A leucine on a helix near the target's C-terminus marks this binding site, with a pair of arginines to one side and a small nonpolar patch to the other. The target is nucleoside 2-deoxyribosyltransferase from Comamonadaceae, and the binder is a 70-residue, three-helix minibinder. All structures here are computed, so read every effect on binding as a prediction rather than a measurement.

Target sequence: MRAMNADSLRPRVYLAGPDIFRPDHPAVFHELKRLCSASGLEGVAPSDAELDLAGASGGDEEARRICQGNIDLIRSCNGVIANLQCFRGLEPDSGTVFEVGFAVALDKPVFAYGVPAGSYAERVQAERPCSADAEGMLREQADGTEVEGRGQRLNLMLTGSTVLAADAADAIRRLALVLGAHAR

Starting binder sequence: PGDGEPLEEAELVRIAYAQVAEIVAADPGATDDDFDRFAAAFKARYPETTDDVREVLKYFFHAFKREAAR

A model of the two together, with the target as the first chain:
């Protein structure tokens, strides 16, 4: 009787990130889930959604079903581990950013990893010419686009709403401590 | 103070969670310097406190401040 309850109360964490697009994503998510389990968490990959795409009438319907499935998974989780690595440019994957914003709106903790060293402004300047305007605002020379910085490692909507960790293991371990406090 | 077996990280977080909540409830304008003073006092009381615990408590400090601002 007394042995029946610990695993049924295990907090669940959604594993957001562009890792789902990798050809080796099953191995990536297997390792992330192993790290979660070692910290007393259940890791939930986007591919864990049980979707029936066979009846979809086209790409738009498939996209809606996938989107809704991922939304439903996040709602079922207590927190999010997000890979915010640069994806096809200087920004993290936009699907991952959406999932972070959704979790934040639900008051769910988001711990992120994969963010490059240095400030976002430094990385923009490394990729393209920038200069200060007459008012001291840093701008891209090509079109005058403001380069937001404030010393943040990413756009401030991400750095202000998440905790940046050194790596996935660090993110998972620290999120487990947060979720353990809520559970008790 | 601090005699006996060192506390696990999860227990340290649980103990400090309520204290951080009280700090923010008493002063929603509390600053990072206020948190740093709390964290130093907490570390002095519980020397086994790790950097991971400290960072988690800072997360809660800011989370409570965001909640209070609503």
């Amino acid at each position: 009787m007394r042995a029946m309850n610990a695993d049924s109360l295990r907090p669940r964490v959604y594993l957001a990130g562009p890792d789902i697009f990798r050809p080796d994503h099953p191995a990536v998510f297997h390792e992330l889930k192993r790290l979660c389990s070692a910290s007393g968490l259940e890791g939930v990959a986007p591919s864990d959604a049980e979707l029936d795409l066979a009846g979809a009438s086209g790409g738009d319907e498939e996209a809606r079903r996938i989107c809704q499935g991922n939304i439903d998974l996040i709602r079922s989780c207590n927190g999010v581990i997000a890979n915010l690595q640069c994806f096809r440019g200087l920004e993290p994957d936009s699907g991952t950013v959406f999932e972070v914003g959704f979790a934040v709106a639900l008051d769910k903790p988001v711990f992120a990893y994969g963010v490059p060293a240095g400030s976002y402004a430094e990385r923009v300047q490394a990729e393209r010419p920038c200069s200060a305007d007459a008012e001291g605002m840093l701008r891209e020379q090509a079109d005058g686009t403001e380069v937001e910085g404030r010393g943040q490692r990413l756009n401030l909507m991400l750095t202000g709403s998440t905790v940046l960790a050194a790596d996935a293991a660090d993110a998972i371990r620290r999120l487990a401590l947060v979720l353990g406090a809520h559970a008790r | 103070p601090g005699d006996g077996e060192p506390l696990e990280e999860a227990e340290l977080v649980r103990i400090a969670y309520a204290q951080v909540a009280e700090i923010v409830a008493a002063d929603p304008g509390a600053t990072d310097d206020d948190f740093d003073r709390f964290a130093a006092a907490f570390k002095a009381r519980y020397p086994e406190t790790t950097d991971d615990v400290r960072e988690v408590l800072k997360y809660f400090f800011h989370a409570f401040k965001r909640e209070a601002a609503r």

At the start, the binder's first helix rests Glu9 and Val13 against that leucine, target Leu177, and lays Arg14 alongside target Arg184. On the binder's third helix, Asp52 and Glu55 face the target's arginine pair, Arg173 and Arg174, while binder Val56, Tyr59 and Phe60 gather around target Val178. Each mutant is made from the current lead, the best design so far, and compared with it. All changes are in the binder.

## Mutant 1: Tyr17 and Arg70

The binder bearing Tyr17 to His and Arg70 to Asn is predicted to perform like the current lead, which for now is the starting design. Tyr17, in the first helix, only grazes target Ala181 and His182, and histidine makes no lasting contact. At the binder's C-terminus, neutral asparagine gives up the salt bridge from Arg70 to target Asp107. That bridge may be worth little, as is common for charge pairs at a mobile chain end. Neither change is kept.

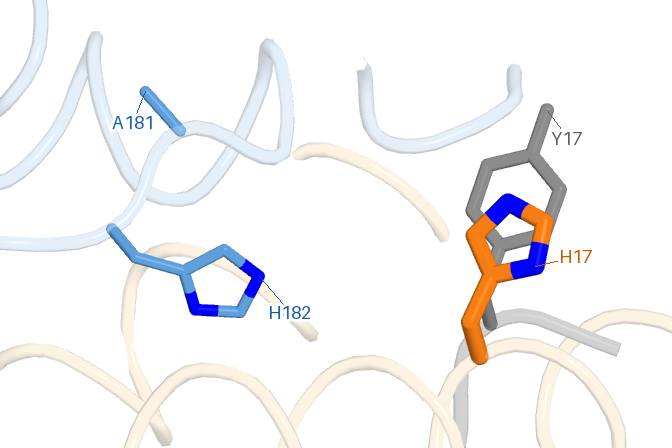
Tyr17 to His near target Ala181 and His182, with the old side chain gray, the new one orange and target residues blue. Dashes in these pictures mark polar contacts in a single prediction; some don't hold up in repeat predictions, and the text doesn't count them.

## Mutant 2: Glu55 and Tyr59

The modeled complex suggests that Glu55 to Ser with Tyr59 to Leu greatly loosens binding. In the current lead, Glu55 lies against target Arg174, and Tyr59 spreads across target Pro109, Phe111, Val163 and Val178. The mutant cannot be placed reliably on the target, so its contacts are unknown. Serine is short and leucine lacks a broad ring, which makes lost packing a plausible cause, but the blame cannot be divided between them. The lead stands.

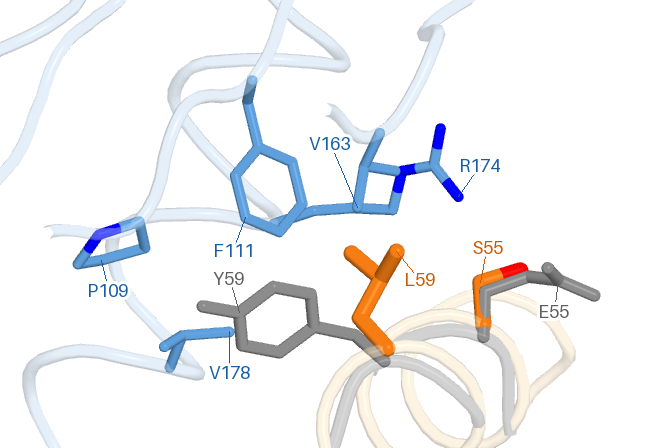
Tyr59 to Leu and Glu55 to Ser, overlaid on the earlier design's pose, with target Pro109, Phe111, Val163, Arg174 and Val178.

## Mutant 3: Val13

As a result of changing Val13 to Thr, predicted affinity is lost. Valine sits snugly against target Leu177, whereas threonine only brushes that residue and target Ala181. The two side chains have nearly the same shape, but threonine trades a methyl group for a hydroxyl, which probably makes a poor partner for leucine's hydrocarbon surface. Valine stays.

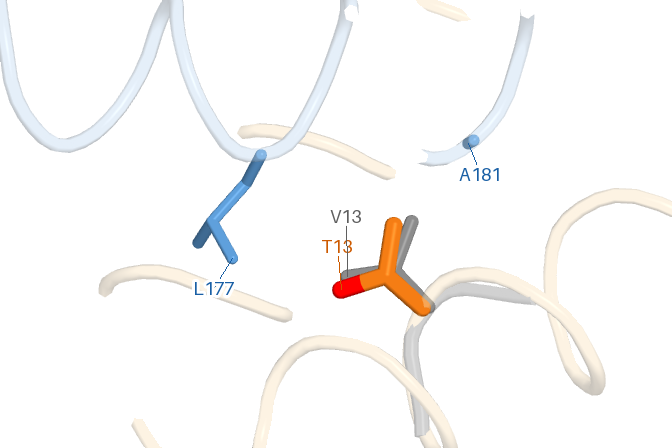
Val13 to Thr beside target Leu177 and Ala181.

## Mutant 4: Arg14

Arg14 to Pro likely makes a looser binder than the current lead, according to the model. Arginine leans on target Arg184 despite their shared positive charge, and the proline mutant yields no trustworthy bound arrangement. Proline lacks the backbone NH that a helix uses for hydrogen bonding, so it may distort the first helix as well as remove a contact. The change is dropped.

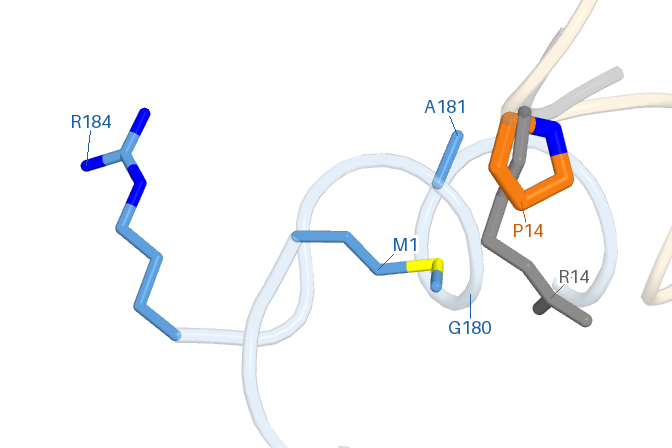
Arg14 to Pro with target Met1, Gly180, Ala181 and Arg184.

## Mutant 5: Val56

What Val56 to Met produces in the model is essentially unaltered binding. Methionine keeps valine's contacts with target Arg174, Leu177 and Val178 and also reaches target Phe111, which binder Tyr59 stops touching. Binder Glu9 gains a salt bridge to target Arg173, and binder Glu55 exchanges packing against target Arg174 for a salt bridge with it. One like-charge pairing disappears and another appears. The longer side chain seems to redistribute interactions without net benefit, and valine is retained.

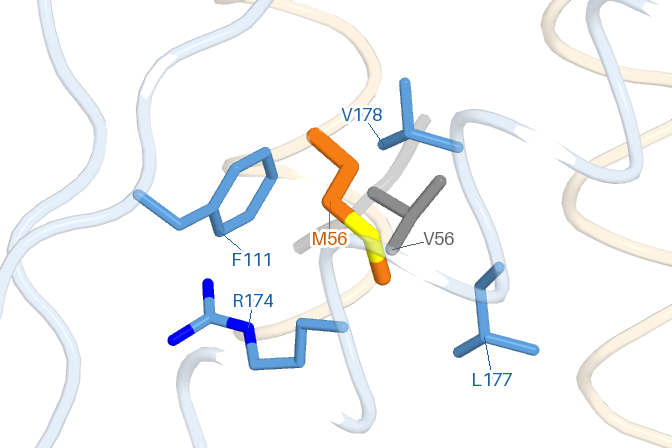
Val56 to Met among target Phe111, Arg174, Leu177 and Val178.

## Mutant 6: Asp52

The binder bearing Asp52 to Glu is predicted to underperform the current lead. Aspartate forms a salt bridge with target Arg173 and nestles against target Arg174, close to the target's negatively charged Asp170. The mutant's placement is too uncertain to describe. Because the charge is unchanged, geometry is the likely problem: an extra methylene may leave the carboxylate badly positioned among attracting and repelling neighbors. Aspartate stays.

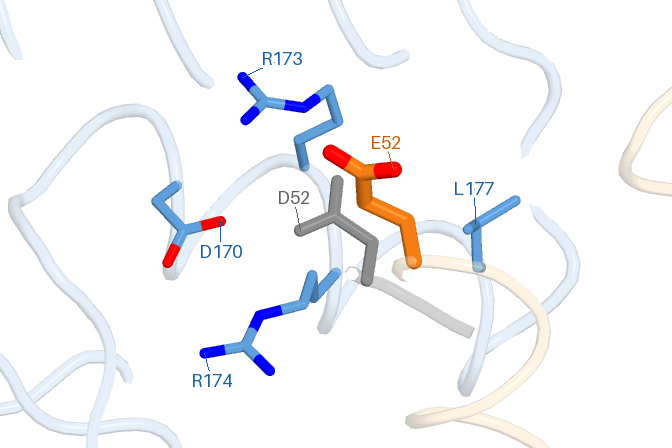
Asp52 to Glu with target Asp170, Arg173, Arg174 and Leu177.

## Mutant 7: Glu9

The modeled complex suggests that Glu9 to Asp tightens binding relative to the current lead. Both acids touch target Leu177, so the contacts do not explain the gain. The position lies at the beginning of the first helix, where a shorter acid might suit the local backbone, though that is conjecture. This mutant becomes the current lead.

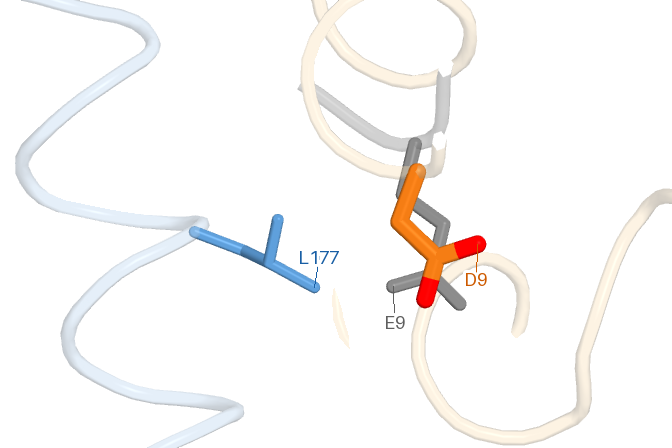
Glu9 to Asp beside target Leu177.

## Mutant 8: Glu55 and Tyr59

As a result of Glu55 to Ile and Tyr59 to Ser, a great deal of predicted affinity is lost. In the lead, Glu55 meets target Arg174 and Tyr59 covers target Pro109, Val163 and Val178. No dependable complex emerges for the mutant. Isoleucine removes a negative charge beside an arginine, and serine is presumably too small and polar to cover the nonpolar patch. Either or both could be responsible, and both are discarded.

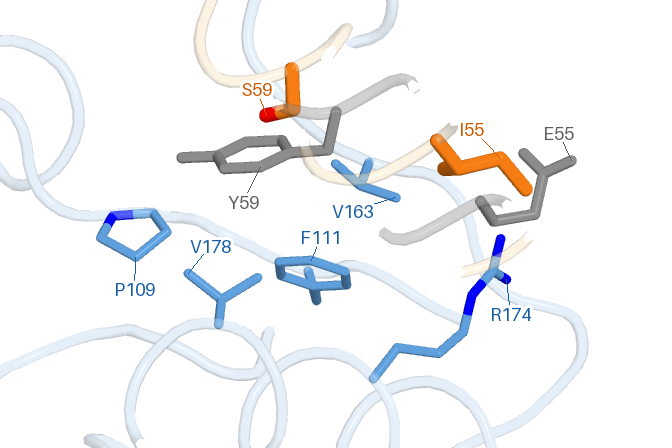
Tyr59 to Ser and Glu55 to Ile with target Pro109, Phe111, Val163, Arg174 and Val178.

## Mutant 9: Ala10

Ala10 to Leu is expected to make a tighter binder than the current lead. From its place on the first helix, alanine scarcely reaches target Leu177. Leucine settles against both that residue and target Gly180, and binder Arg14 gains a hydrogen bond to the Gly180 backbone. The larger nonpolar side chain probably fills spare room and shields more of the target's leucine from water. Leu10 joins Asp9 in the lead.

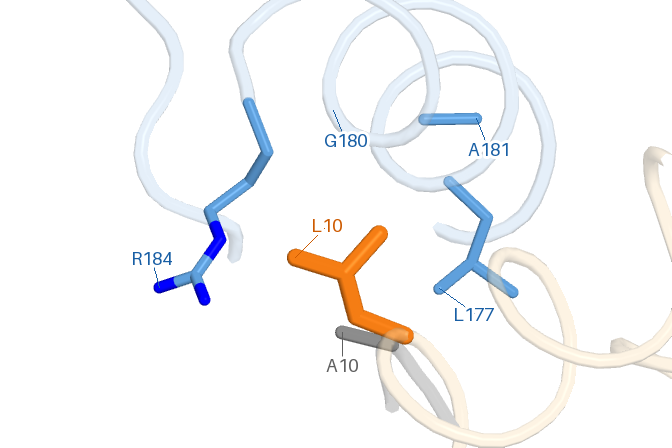
Ala10 to Leu with target Leu177, Gly180, Ala181 and Arg184.

## Mutant 10: Arg14

What Arg14 to Tyr produces is much weaker predicted binding. The lead's arginine both donates a hydrogen bond to the backbone of target Gly180 and runs alongside target Arg184. With tyrosine, the model cannot settle on how the binder sits. A rigid ring may be unable to follow the path that a long, flexible arginine takes beside the target's tail. The lead is unchanged.

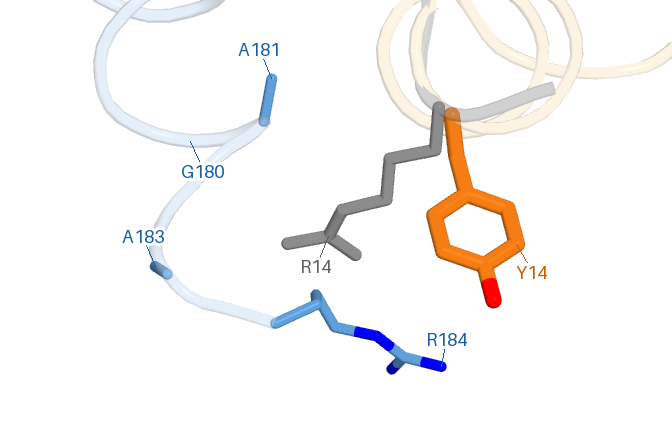
Arg14 to Tyr, overlaid on the earlier design's pose, with target Gly180, Ala181, Ala183 and Arg184.

## Mutant 11: Arg14

The binder bearing Arg14 to Glu falls short of the current lead in predicted binding. On charge alone, an acid should suit the neighboring target Arg184. Glutamate does touch it, but forms no salt bridge and cannot donate the hydrogen bond to target Gly180. Binder Leu10 also slips from target Leu177 to Ala181. These losses apparently outweigh any relief of repulsion, so arginine stays.

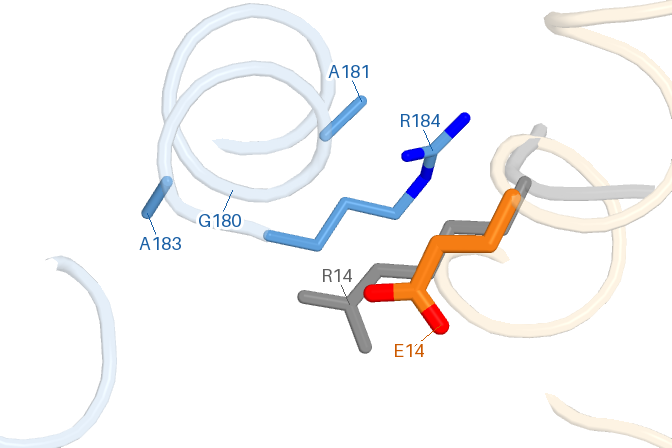
Arg14 to Glu with target Gly180, Ala181, Ala183 and Arg184.

## Mutant 12: Arg14 and Asp36

The modeled complex suggests that Arg14 to Ala with Asp36 to Glu loosens binding. Alanine loses the hydrogen bond to target Gly180 and makes only glancing contact with target Arg184. Position 36, on the binder's second helix, has no stable target contact with either acid. Losing arginine is the likelier cause, given the other replacements at position 14, although this pair does not isolate it. Neither change carries forward.

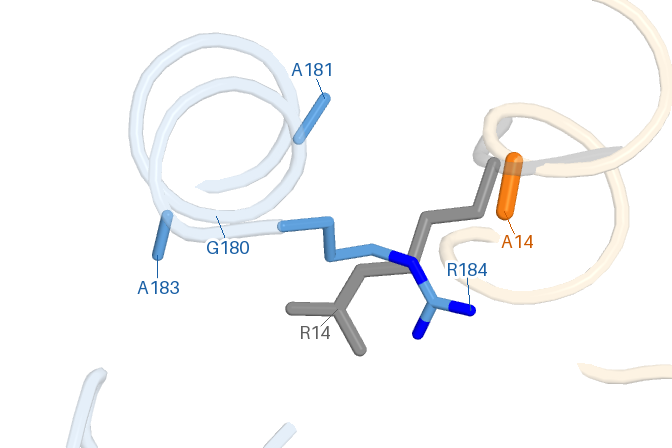
Arg14 to Ala with target Gly180, Ala181, Ala183 and Arg184.

## Mutant 13: Gly2 and Asp9

As a result of Gly2 to Thr and Asp9 to Glu, computed affinity falls. Position 2, in the binder's opening loop, holds no contact with the target before or after. Position 9 still touches target Leu177, and binder Arg14 even gains a hydrogen bond to the backbone of target Ala183, so the contacts leave the decline unexplained. It agrees with the preference for aspartate in mutant 7, though threonine may contribute. The lead keeps Gly2 and Asp9.

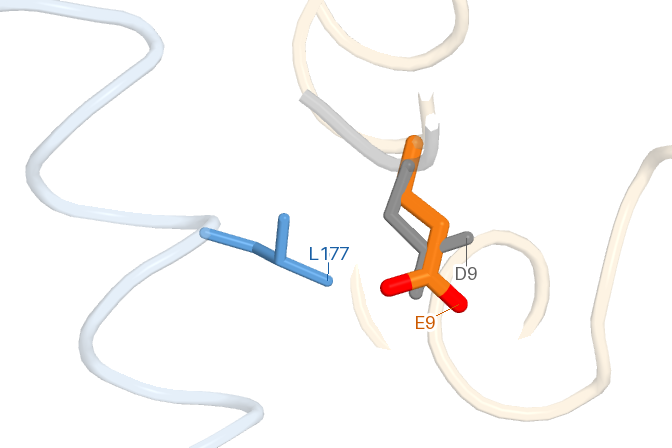
Asp9 to Glu beside target Leu177.

## Mutant 14: Tyr17 and Ala63

Together, Tyr17 to Lys and Ala63 to Lys are predicted to make a tighter binder than the current lead. In that lead Tyr17 rests on target His182, a contact Lys17 gives up. On the third helix, Lys63 just reaches target Asp107, where alanine has no contact. Binder Arg14 also loses its hydrogen bond to target Gly180, and binder Phe60 loses contact with target Ala181.

These contacts do not account for the improvement. Attraction between Lys63 and the target's aspartate might help, but neither lysine is tested alone. Both enter the lead.

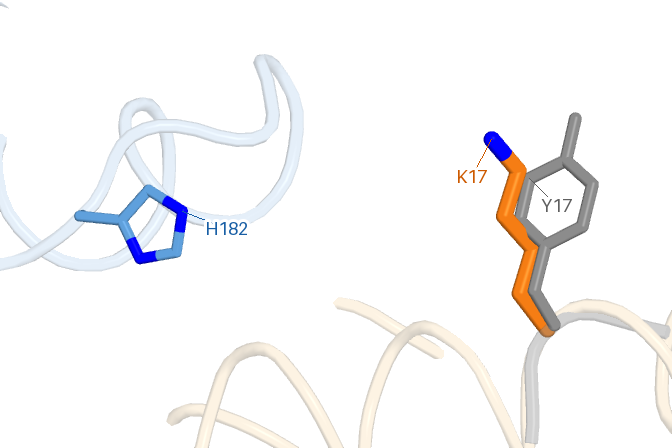
Tyr17 to Lys near target His182.

## Mutant 15: Glu8

Changing Glu8 to Thr leaves predicted binding about the same. The position sits in the loop just before the first helix, and neither side chain engages the target in a lasting way, which is probably why the exchange matters little. The lead keeps Glu8.

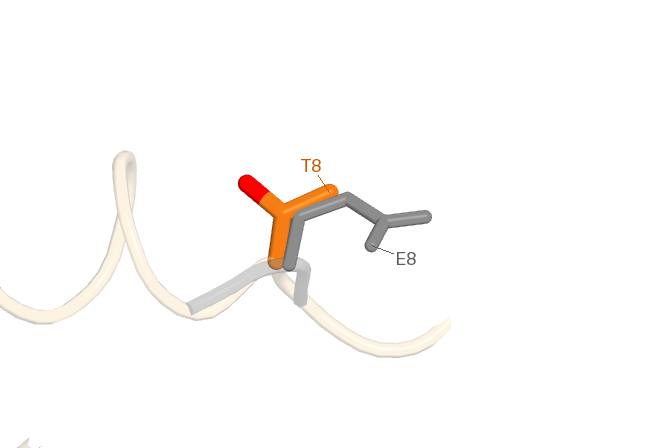
Glu8 to Thr, with no target residue near enough to be drawn.

## What the predictions favor

The best design of the series is mutant 14, which carries Glu9 to Asp, Ala10 to Leu, Tyr17 to Lys and Ala63 to Lys. It ranks far above the start in predicted binding, and its interface is modeled with confidence.

Final binder sequence: PGDGEPLEDLELVRIAKAQVAEIVAADPGATDDDFDRFAAAFKARYPETTDDVREVLKYFFHKFKREAAR

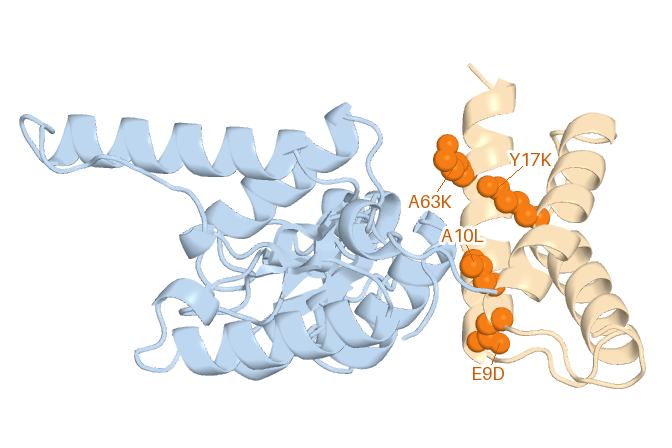
The whole final complex, with the target pale blue, the binder pale orange and side chains that differ from the start shown as orange spheres.

The predictions favor a binder that surrounds target Leu177 with nonpolar side chains: leucine over alanine at position 10, valine over threonine at 13, and valine or methionine at 56. Binder Tyr59 and Phe60 extend this cover over target Val178, with the tyrosine reaching target Pro109, Phe111 and Val163. Binder Tyr59 and Glu55 are best kept, although they are only ever replaced together, and Phe60 is untested.

At the polar margins, the predictions favor aspartate over glutamate at binder positions 9 and 52, with Asp52 bridging to target Arg173 and Arg174 in the final model. Arginine is preferred at binder position 14 over every replacement tried, even though it is not among the final model's steady contacts. Lysines at 17 and 63 are favored as a pair, while positions 8 and 70 appear tolerant.

The changes to avoid in the binder, by these predictions, are adding polarity at 13, lengthening either aspartate, stripping the acid at 55 together with the ring at 59, and replacing Arg14 merely because it sits near another positive charge.